Mutating a nanobody against a Chloroflexota nucleotide pyrophosphohydrolase

The target is nucleotide pyrophosphohydrolase from a Chloroflexota bacterium.

Target sequence: MPPLTVVQAQVDEWAARYWNGQYWPPLANLARLVEEVGEVARAVNQVHGPKRVKPDEEQAEIGGELADALFTLVCIANSTGVDLQRAFDAALEKYQVRDEGRSIS

Starting nanobody sequence: QVQLQESGGGLVQPGGSLRLSCAASGSISNVLVVGWYRQAPGKQREPVAISILGLSTNYAEPVKGRFTISRDNAQNKVYLQMNSLKPEDTAVYYCWLKYLGEADSSWGQGTQVTVSS

The structures and binding changes described here are computed predictions, and none has been measured.

The first mutant combines N58E and K98Y. The binder's Asn58, in CDR2, hydrogen-bonds to target Glu13 and rests against Arg17. Its Lys98, in CDR3, forms a salt bridge with target Asp12 and a hydrogen bond to the backbone of Asn78. Once this mutant is considered, binding is expected to fall sharply relative to the starting design, which remains the running best. No reliable complex emerges. Plausibly the new glutamate is repelled by target Glu13, or the tyrosine costs an important charge pair.

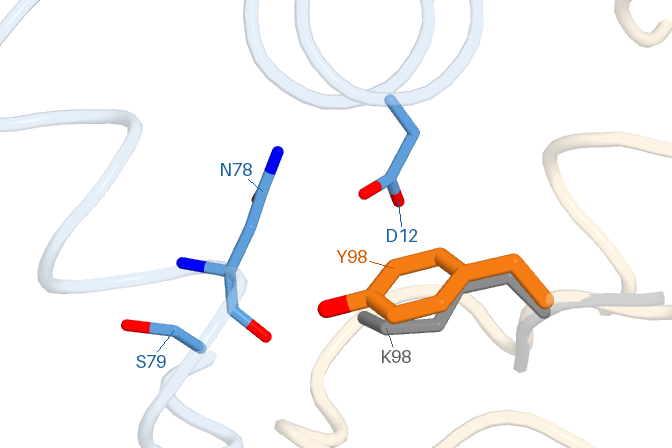
K98Y is overlaid on the earlier pose near target Asp12, Asn78 and Ser79, with the old side chain gray, the new one orange and target residues blue. Each close-up shows one of several predicted models, with close polar atoms joined by dashes; the discussion ignores those that don't recur across predictions.

Next come V33W in CDR1 and A103L in CDR3. The binder's Val33 touches target Ala9, and its Ala103 touches target Thr80. Here's what the pair does to this binder: it greatly lowers predicted affinity. The nanobody cannot be placed with confidence. Both mutations enlarge a small side chain already against the target, so crowding at either site is a reasonable guess.

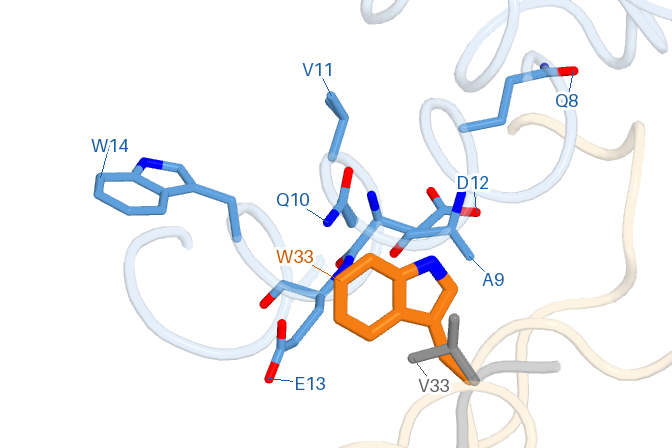
V33W is overlaid on the earlier pose beside the target stretch from Gln8 to Trp14.

L55I changes a CDR2 leucine that only grazes target Val6. What L55I does to predicted binding is leave it about as is, so leucine stays. The isoleucine contacts target Met1 and Val6, while binder Lys98 loses its packing against target Asp12. The small gain and loss may offset each other.

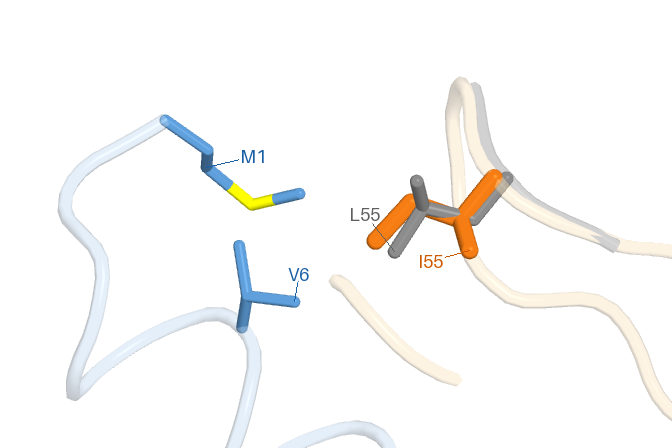
L55I is shown with target Met1 and Val6.

L32H is paired with K98Y. The binder's Leu32, in CDR1, lies against target Met1 and Ala9, while its Lys98 holds target Asp12 and Asn78. This pair versus the running best, in predicted binding: a large advantage to the running best. There is no trustworthy pose to inspect. Both mutants containing K98Y fare badly, which suggests the lysine matters, though a polar histidine at a nonpolar contact could also hurt.

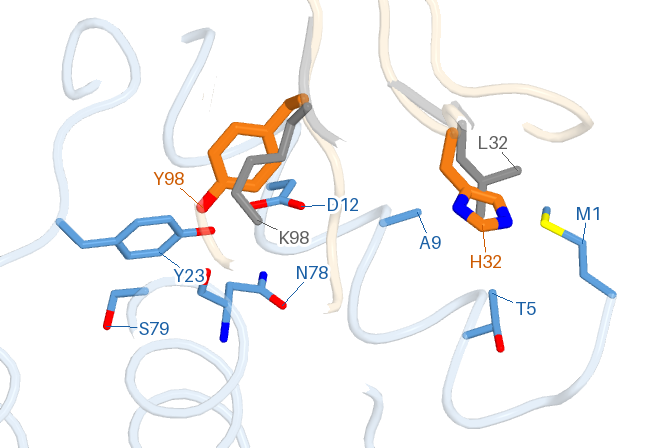
K98Y and L32H are overlaid on the earlier pose, with target residues including Met1, Ala9, Asp12 and Asn78.

G101D replaces a CDR3 glycine that brushes the target loop at Gly81, Val82 and Asp83. Grafting G101D onto the running best is predicted to loosen its grip severely. The binding mode becomes uncertain, but a likely cause is the negative charge introduced beside target Asp83.

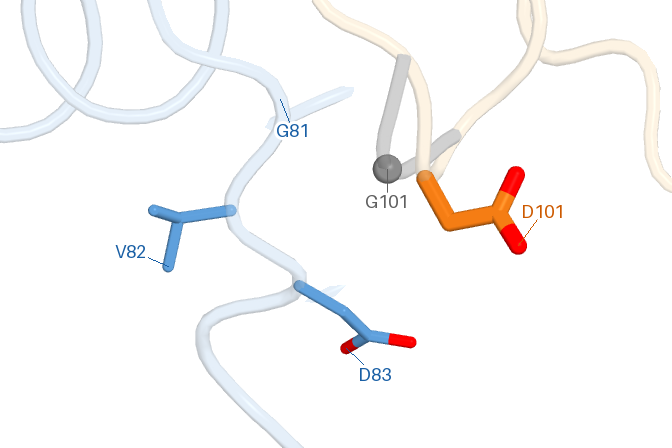
G101D is overlaid on the earlier pose next to target Gly81, Val82 and Asp83.

G101R changes the same glycine, together with N58F, which replaces the asparagine touching target Glu13 and Arg17. With this mutant, binding is expected to increase, and it becomes the running best. Binder Arg101 forms a salt bridge with target Asp83 and lies against Arg86, despite their like charges. Binder Phe58 rests on target Arg17, a common arrangement for an aromatic ring and an arginine.

These gains apparently outweigh some losses. Binder positions 56 and 58 stop hydrogen-bonding to target Glu13, binder Ile50 leaves target Arg17, and binder Leu100 leaves target Thr5. Since the mutations arrive together, neither can take sole credit.

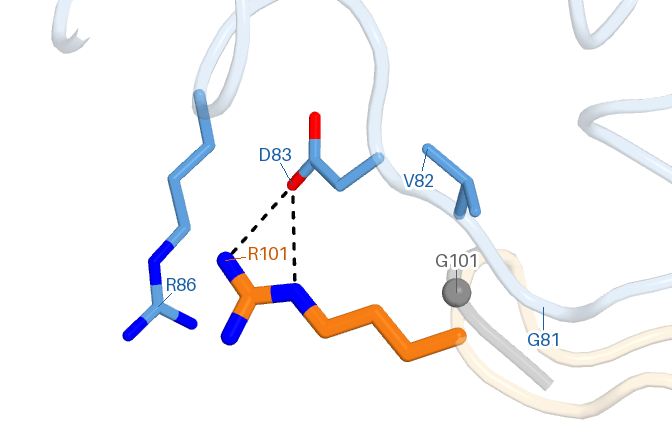
G101R is shown with target Gly81, Val82, Asp83 and Arg86.

L100H and A103T both alter CDR3, where Leu100 contacts target Gln8 and Asp83 and the binder's Ala103 meets target Thr80. Here's what they do to modelled affinity: they lower it a great deal. The histidine touches target Thr5 and Gln8 but gives up Asp83, while the threonine keeps the Thr80 contact. That points tentatively to histidine being a poor replacement for the aliphatic leucine.

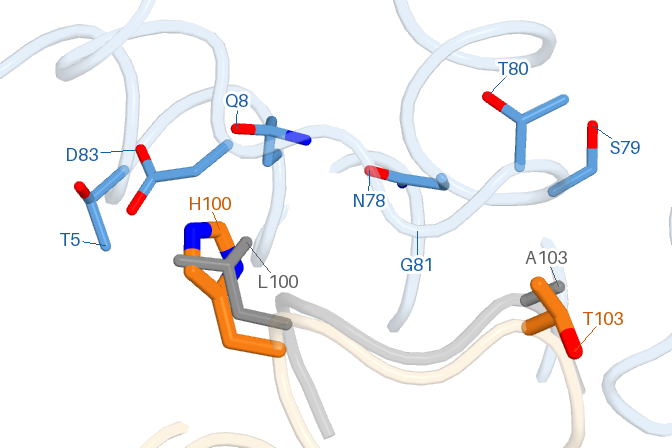
L100H and A103T are shown with target residues including Thr5, Gln8, Thr80 and Asp83.

L32F enlarges the CDR1 leucine, which at this stage touches target Met1. What L32F does to computed binding is weaken it drastically. No dependable pose is found, so contacts cannot explain the result. The ring may fit poorly in this version of the interface.

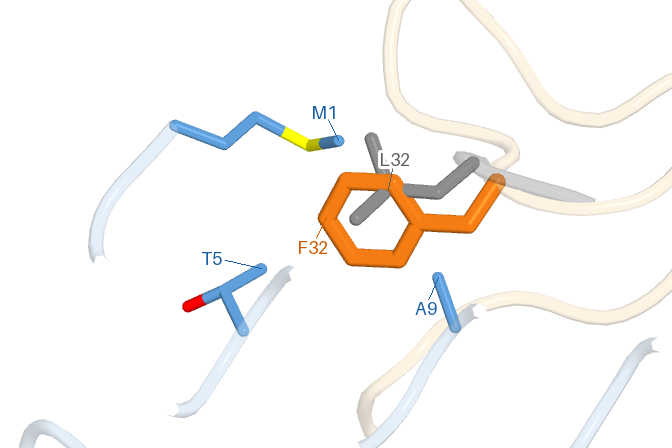
L32F is shown with target Met1, Thr5 and Ala9.

I52N changes a CDR2 isoleucine lying across Ala9, Gln10 and Glu13 on a target helix. I52N versus the running best, in predicted binding: advantage to the mutant, which is carried forward. The asparagine still touches target Ala9 and Glu13 and adds a hydrogen bond to Glu13. Binder Ser56 regains its own bond to that glutamate, although binder Ile50 loses contact with it. The carboxylate probably prefers hydrogen-bond donors to a purely hydrocarbon neighbor.

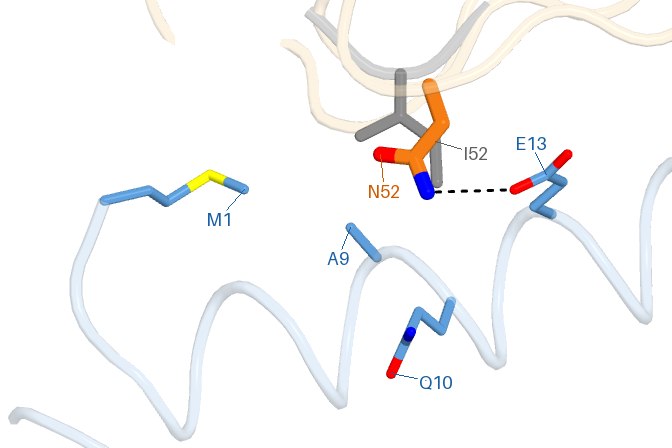
I52N is shown with target Met1, Ala9, Gln10 and Glu13.

S56W replaces the CDR2 serine that has just recovered its bond to target Glu13. Grafting S56W onto the running best loosens its predicted grip considerably. Tryptophan leans on the glutamate without hydrogen-bonding to it, and binder Arg101 loses its packing against target Asp83. Extra bulk seems a poor trade for a well-placed hydroxyl.

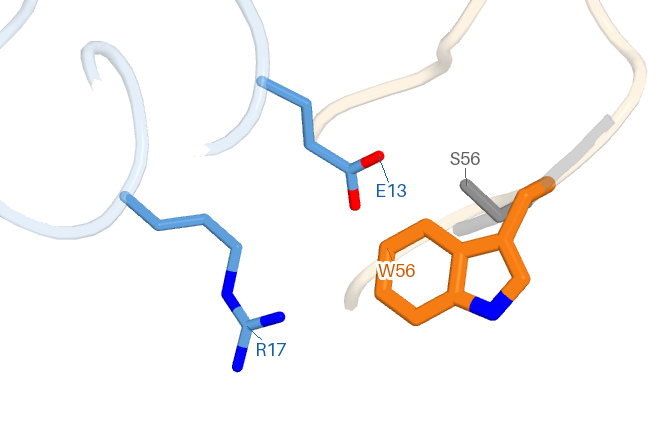
S56W is shown with target Glu13 and Arg17.

F58L comes with E102D. The binder's Phe58 rests on target Arg17, while its Glu102, in CDR3, only skims target Asn78 and Gly81. Once both are in place, binding is expected to decrease relative to the running best. The leucine touches target Glu13 and Arg17, and the aspartate stays as peripheral as the glutamate was. Losing the flat ring against the arginine is the likelier cause, though it is not tested alone.

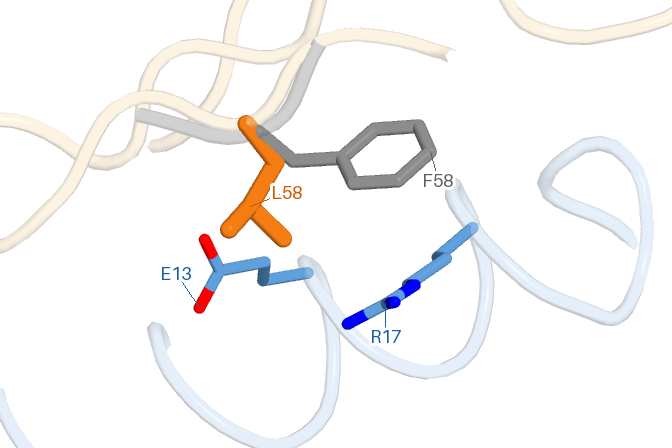
F58L is shown with target Glu13 and Arg17.

N30G and L32F both sit in CDR1. Binder Asn30 has no consistent target contact, and binder Leu32 now touches target Ala9. Here's what the pair does to this binder: it keeps predicted affinity roughly unchanged, and the running best stays. The phenylalanine settles against target Met1 and Thr5. Its better showing here could reflect flexibility from the glycine or the I52N mutation acquired since L32F was tried alone.

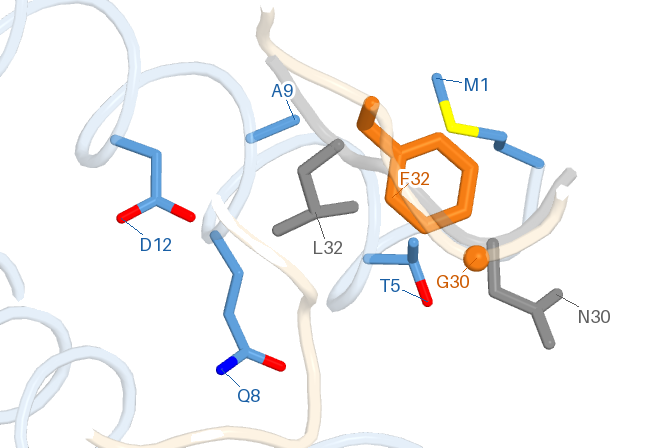
L32F and N30G are shown with target residues including Met1, Thr5 and Ala9.

L100G removes the CDR3 side chain that contacts target Gln8 and Asp83. What L100G does to predicted binding is weaken it greatly. The glycine manages only a faint contact with target Val82. This single mutation suggests that the leucine supplies important packing, and glycine may also make the loop too mobile.

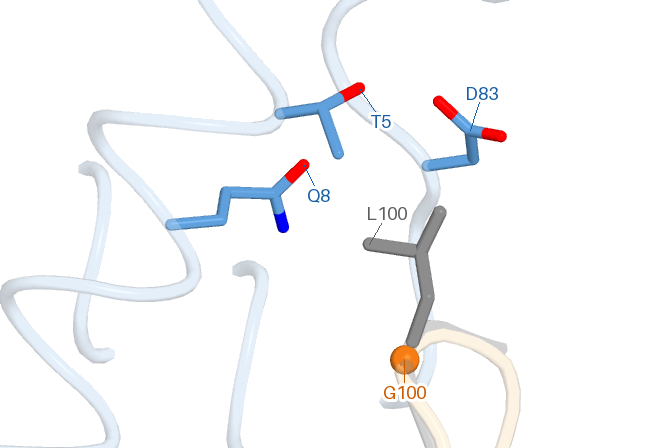
L100G is shown with target Thr5, Gln8 and Asp83.

R101P replaces the CDR3 arginine that pairs with target Asp83 and lies beside Arg86. R101P versus the running best, in modelled binding: the running best wins by a wide margin. Proline scarcely reaches target Gly81, and the salt bridge is gone. Binder Leu100 also loses target Asp83, and binder Asn52 loses target Ala9. Both the missing charge and proline's backbone constraint could contribute.

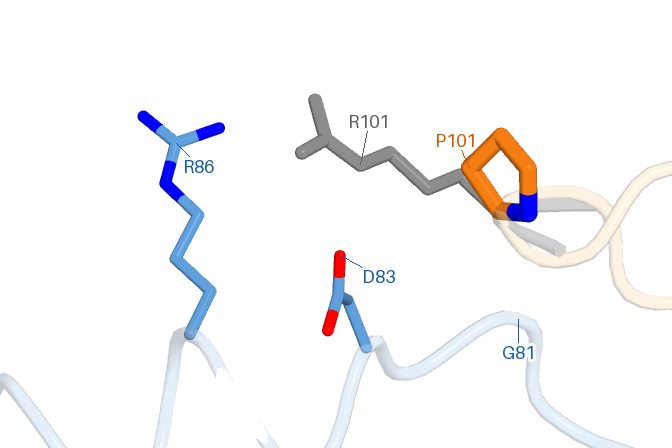
R101P is shown with target Gly81, Asp83 and Arg86.

L32F is now combined with L53S. The binder's Leu32 touches target Ala9, and its Leu53, in CDR2, touches target Met1. Grafting the pair onto the running best is predicted to improve its grip, and both mutations are kept. The phenylalanine lies against target Met1 and Thr5, while the serine hardly meets Met1. Shrinking position 53 may leave room for the ring near the target's N-terminus. However, the ring made the same contacts in the tie with N30G, so contacts alone do not explain the gain.

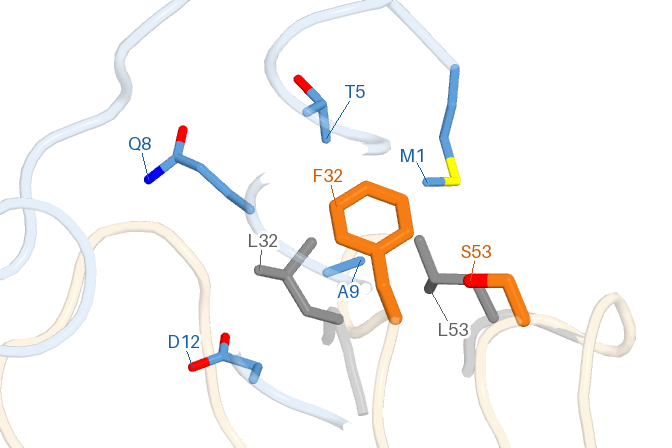
L32F and L53S are shown with target residues including Met1, Thr5 and Ala9.

L100K puts a positive charge where the binder's leucine meets target Gln8 and Asp83. Once L100K is considered, binding is expected to drop far below the running best. The lysine only brushes target Thr5 and Asp83, forming no salt bridge, and binder Val33 loses target Ala9. A nearby acid does not guarantee a charge pair, and the lost leucine packing is probably costly again.

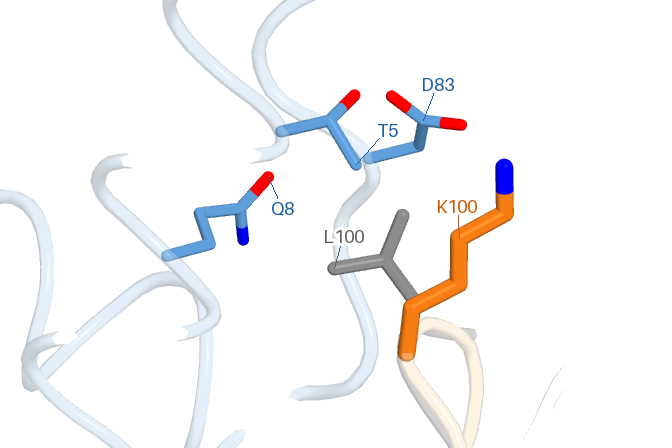
L100K is shown with target Thr5, Gln8 and Asp83.

F58L and R101K change the binder's ring on target Arg17 and its salt-bridge partner for target Asp83. Here's what they do to predicted affinity: they cut it steeply. No convincing complex results. The drop is larger than with F58L and E102D in an earlier background, hinting that lysine cannot match arginine's reach or hydrogen-bond geometry despite keeping the charge.

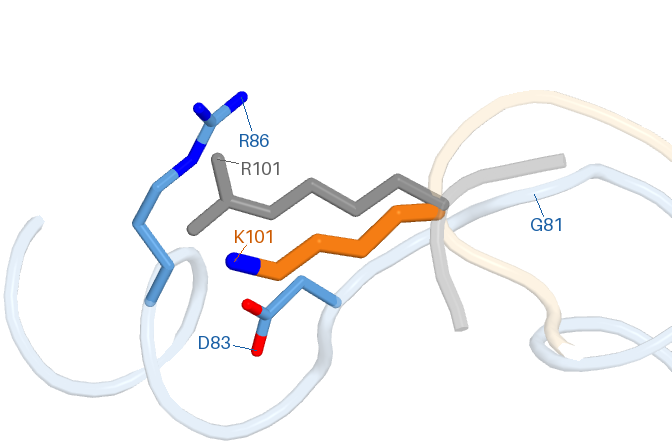
R101K is overlaid on the earlier pose near target Gly81, Asp83 and Arg86.

N52L and R101G replace the binder's asparagine bonded to target Glu13 and its arginine paired with target Asp83. What they do to computed binding is weaken it substantially. The leucine covers target Ala9, Gln10 and Glu13 without a hydrogen bond, much as the original isoleucine did, and the glycine just grazes target Gly81. Losing both polar interactions is the likely explanation, with their shares unknown.

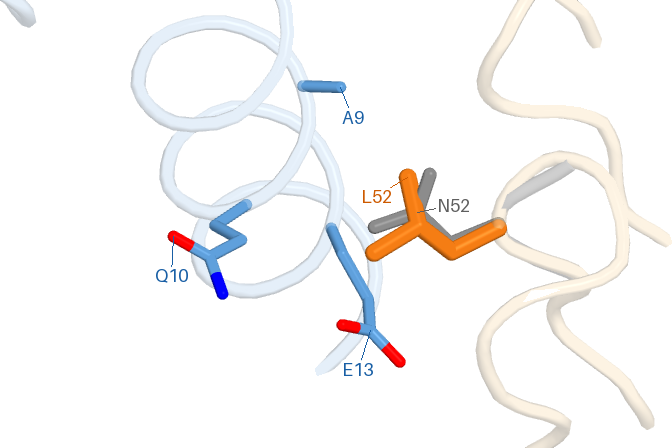
N52L is shown with target Ala9, Gln10 and Glu13.

I50E and F58L both alter CDR2. Binder Ile50 sits against target Ala16 and Arg17, and binder Phe58 shares that arginine. This pair versus the running best, in predicted binding: a heavy advantage to the running best. The pose is unresolved. Glutamate could in principle pair with target Arg17, but burying a charge by Ala16 while removing the ring may cost much more.

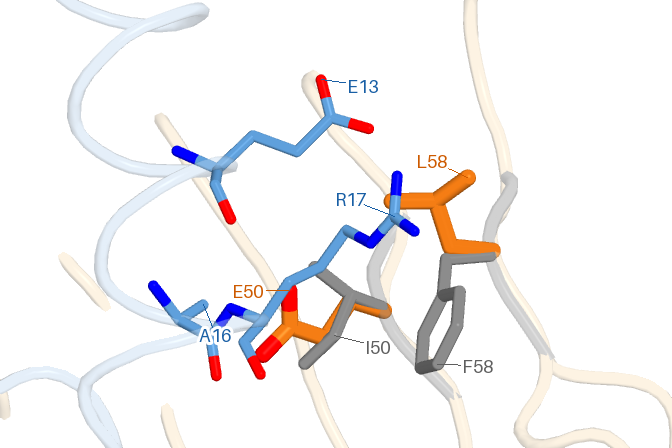
I50E and F58L are overlaid on the earlier pose with target Glu13, Ala16 and Arg17.

The overall best design carries L32F, I52N, L53S, N58F and G101R. It is predicted to bind far better than the start, with a confidently modelled interface.

Final sequence: QVQLQESGGGLVQPGGSLRLSCAASGSISNVFVVGWYRQAPGKQREPVAISNSGLSTFYAEPVKGRFTISRDNAQNKVYLQMNSLKPEDTAVYYCWLKYLREADSSWGQGTQVTVSS

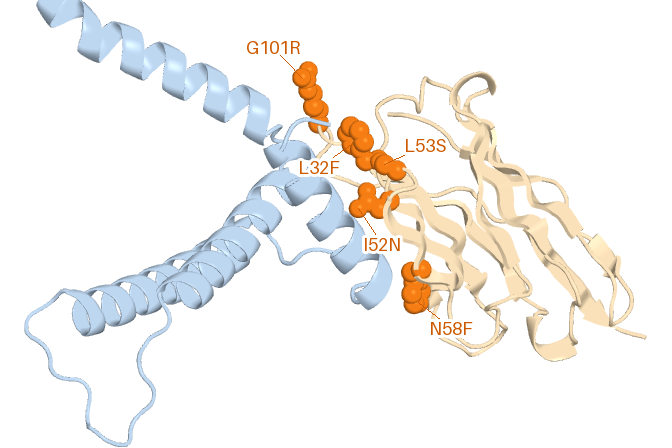
The whole final complex is shown with the target pale blue, the binder pale orange and the side chains that differ from the start as orange spheres.

The predictions favor a binder that gives this target's acidic residues suitable polar partners. That means compact hydrogen-bond donors, Asn52 and Ser56, for target Glu13, and Arg101 for target Asp83. They also favor keeping binder Lys98, which ends up against target Asp12 and bonded to the Asn78 backbone, although it is only mutated in pairs.

Around these contacts, the predictions favor close packing: leucine at binder position 100 against target Gln8 and Asp83, an aromatic ring at 58 on target Arg17, and nonpolar Ile50 by target Ala16. The binder's Tyr37, Pro47 and Trp96 also contact the target between Ala16 and Gly21, but go untested. Phenylalanine at 32 depends on context, and is favored here alongside Ser53 and Asn52.

The changes to avoid, on these predictions, are aspartate or proline at binder position 101, glycine or lysine at 100, and tryptophan at 56. Double mutants add more tentative warnings against bulk at 33 and 103 and against negative charge at 50 and 58.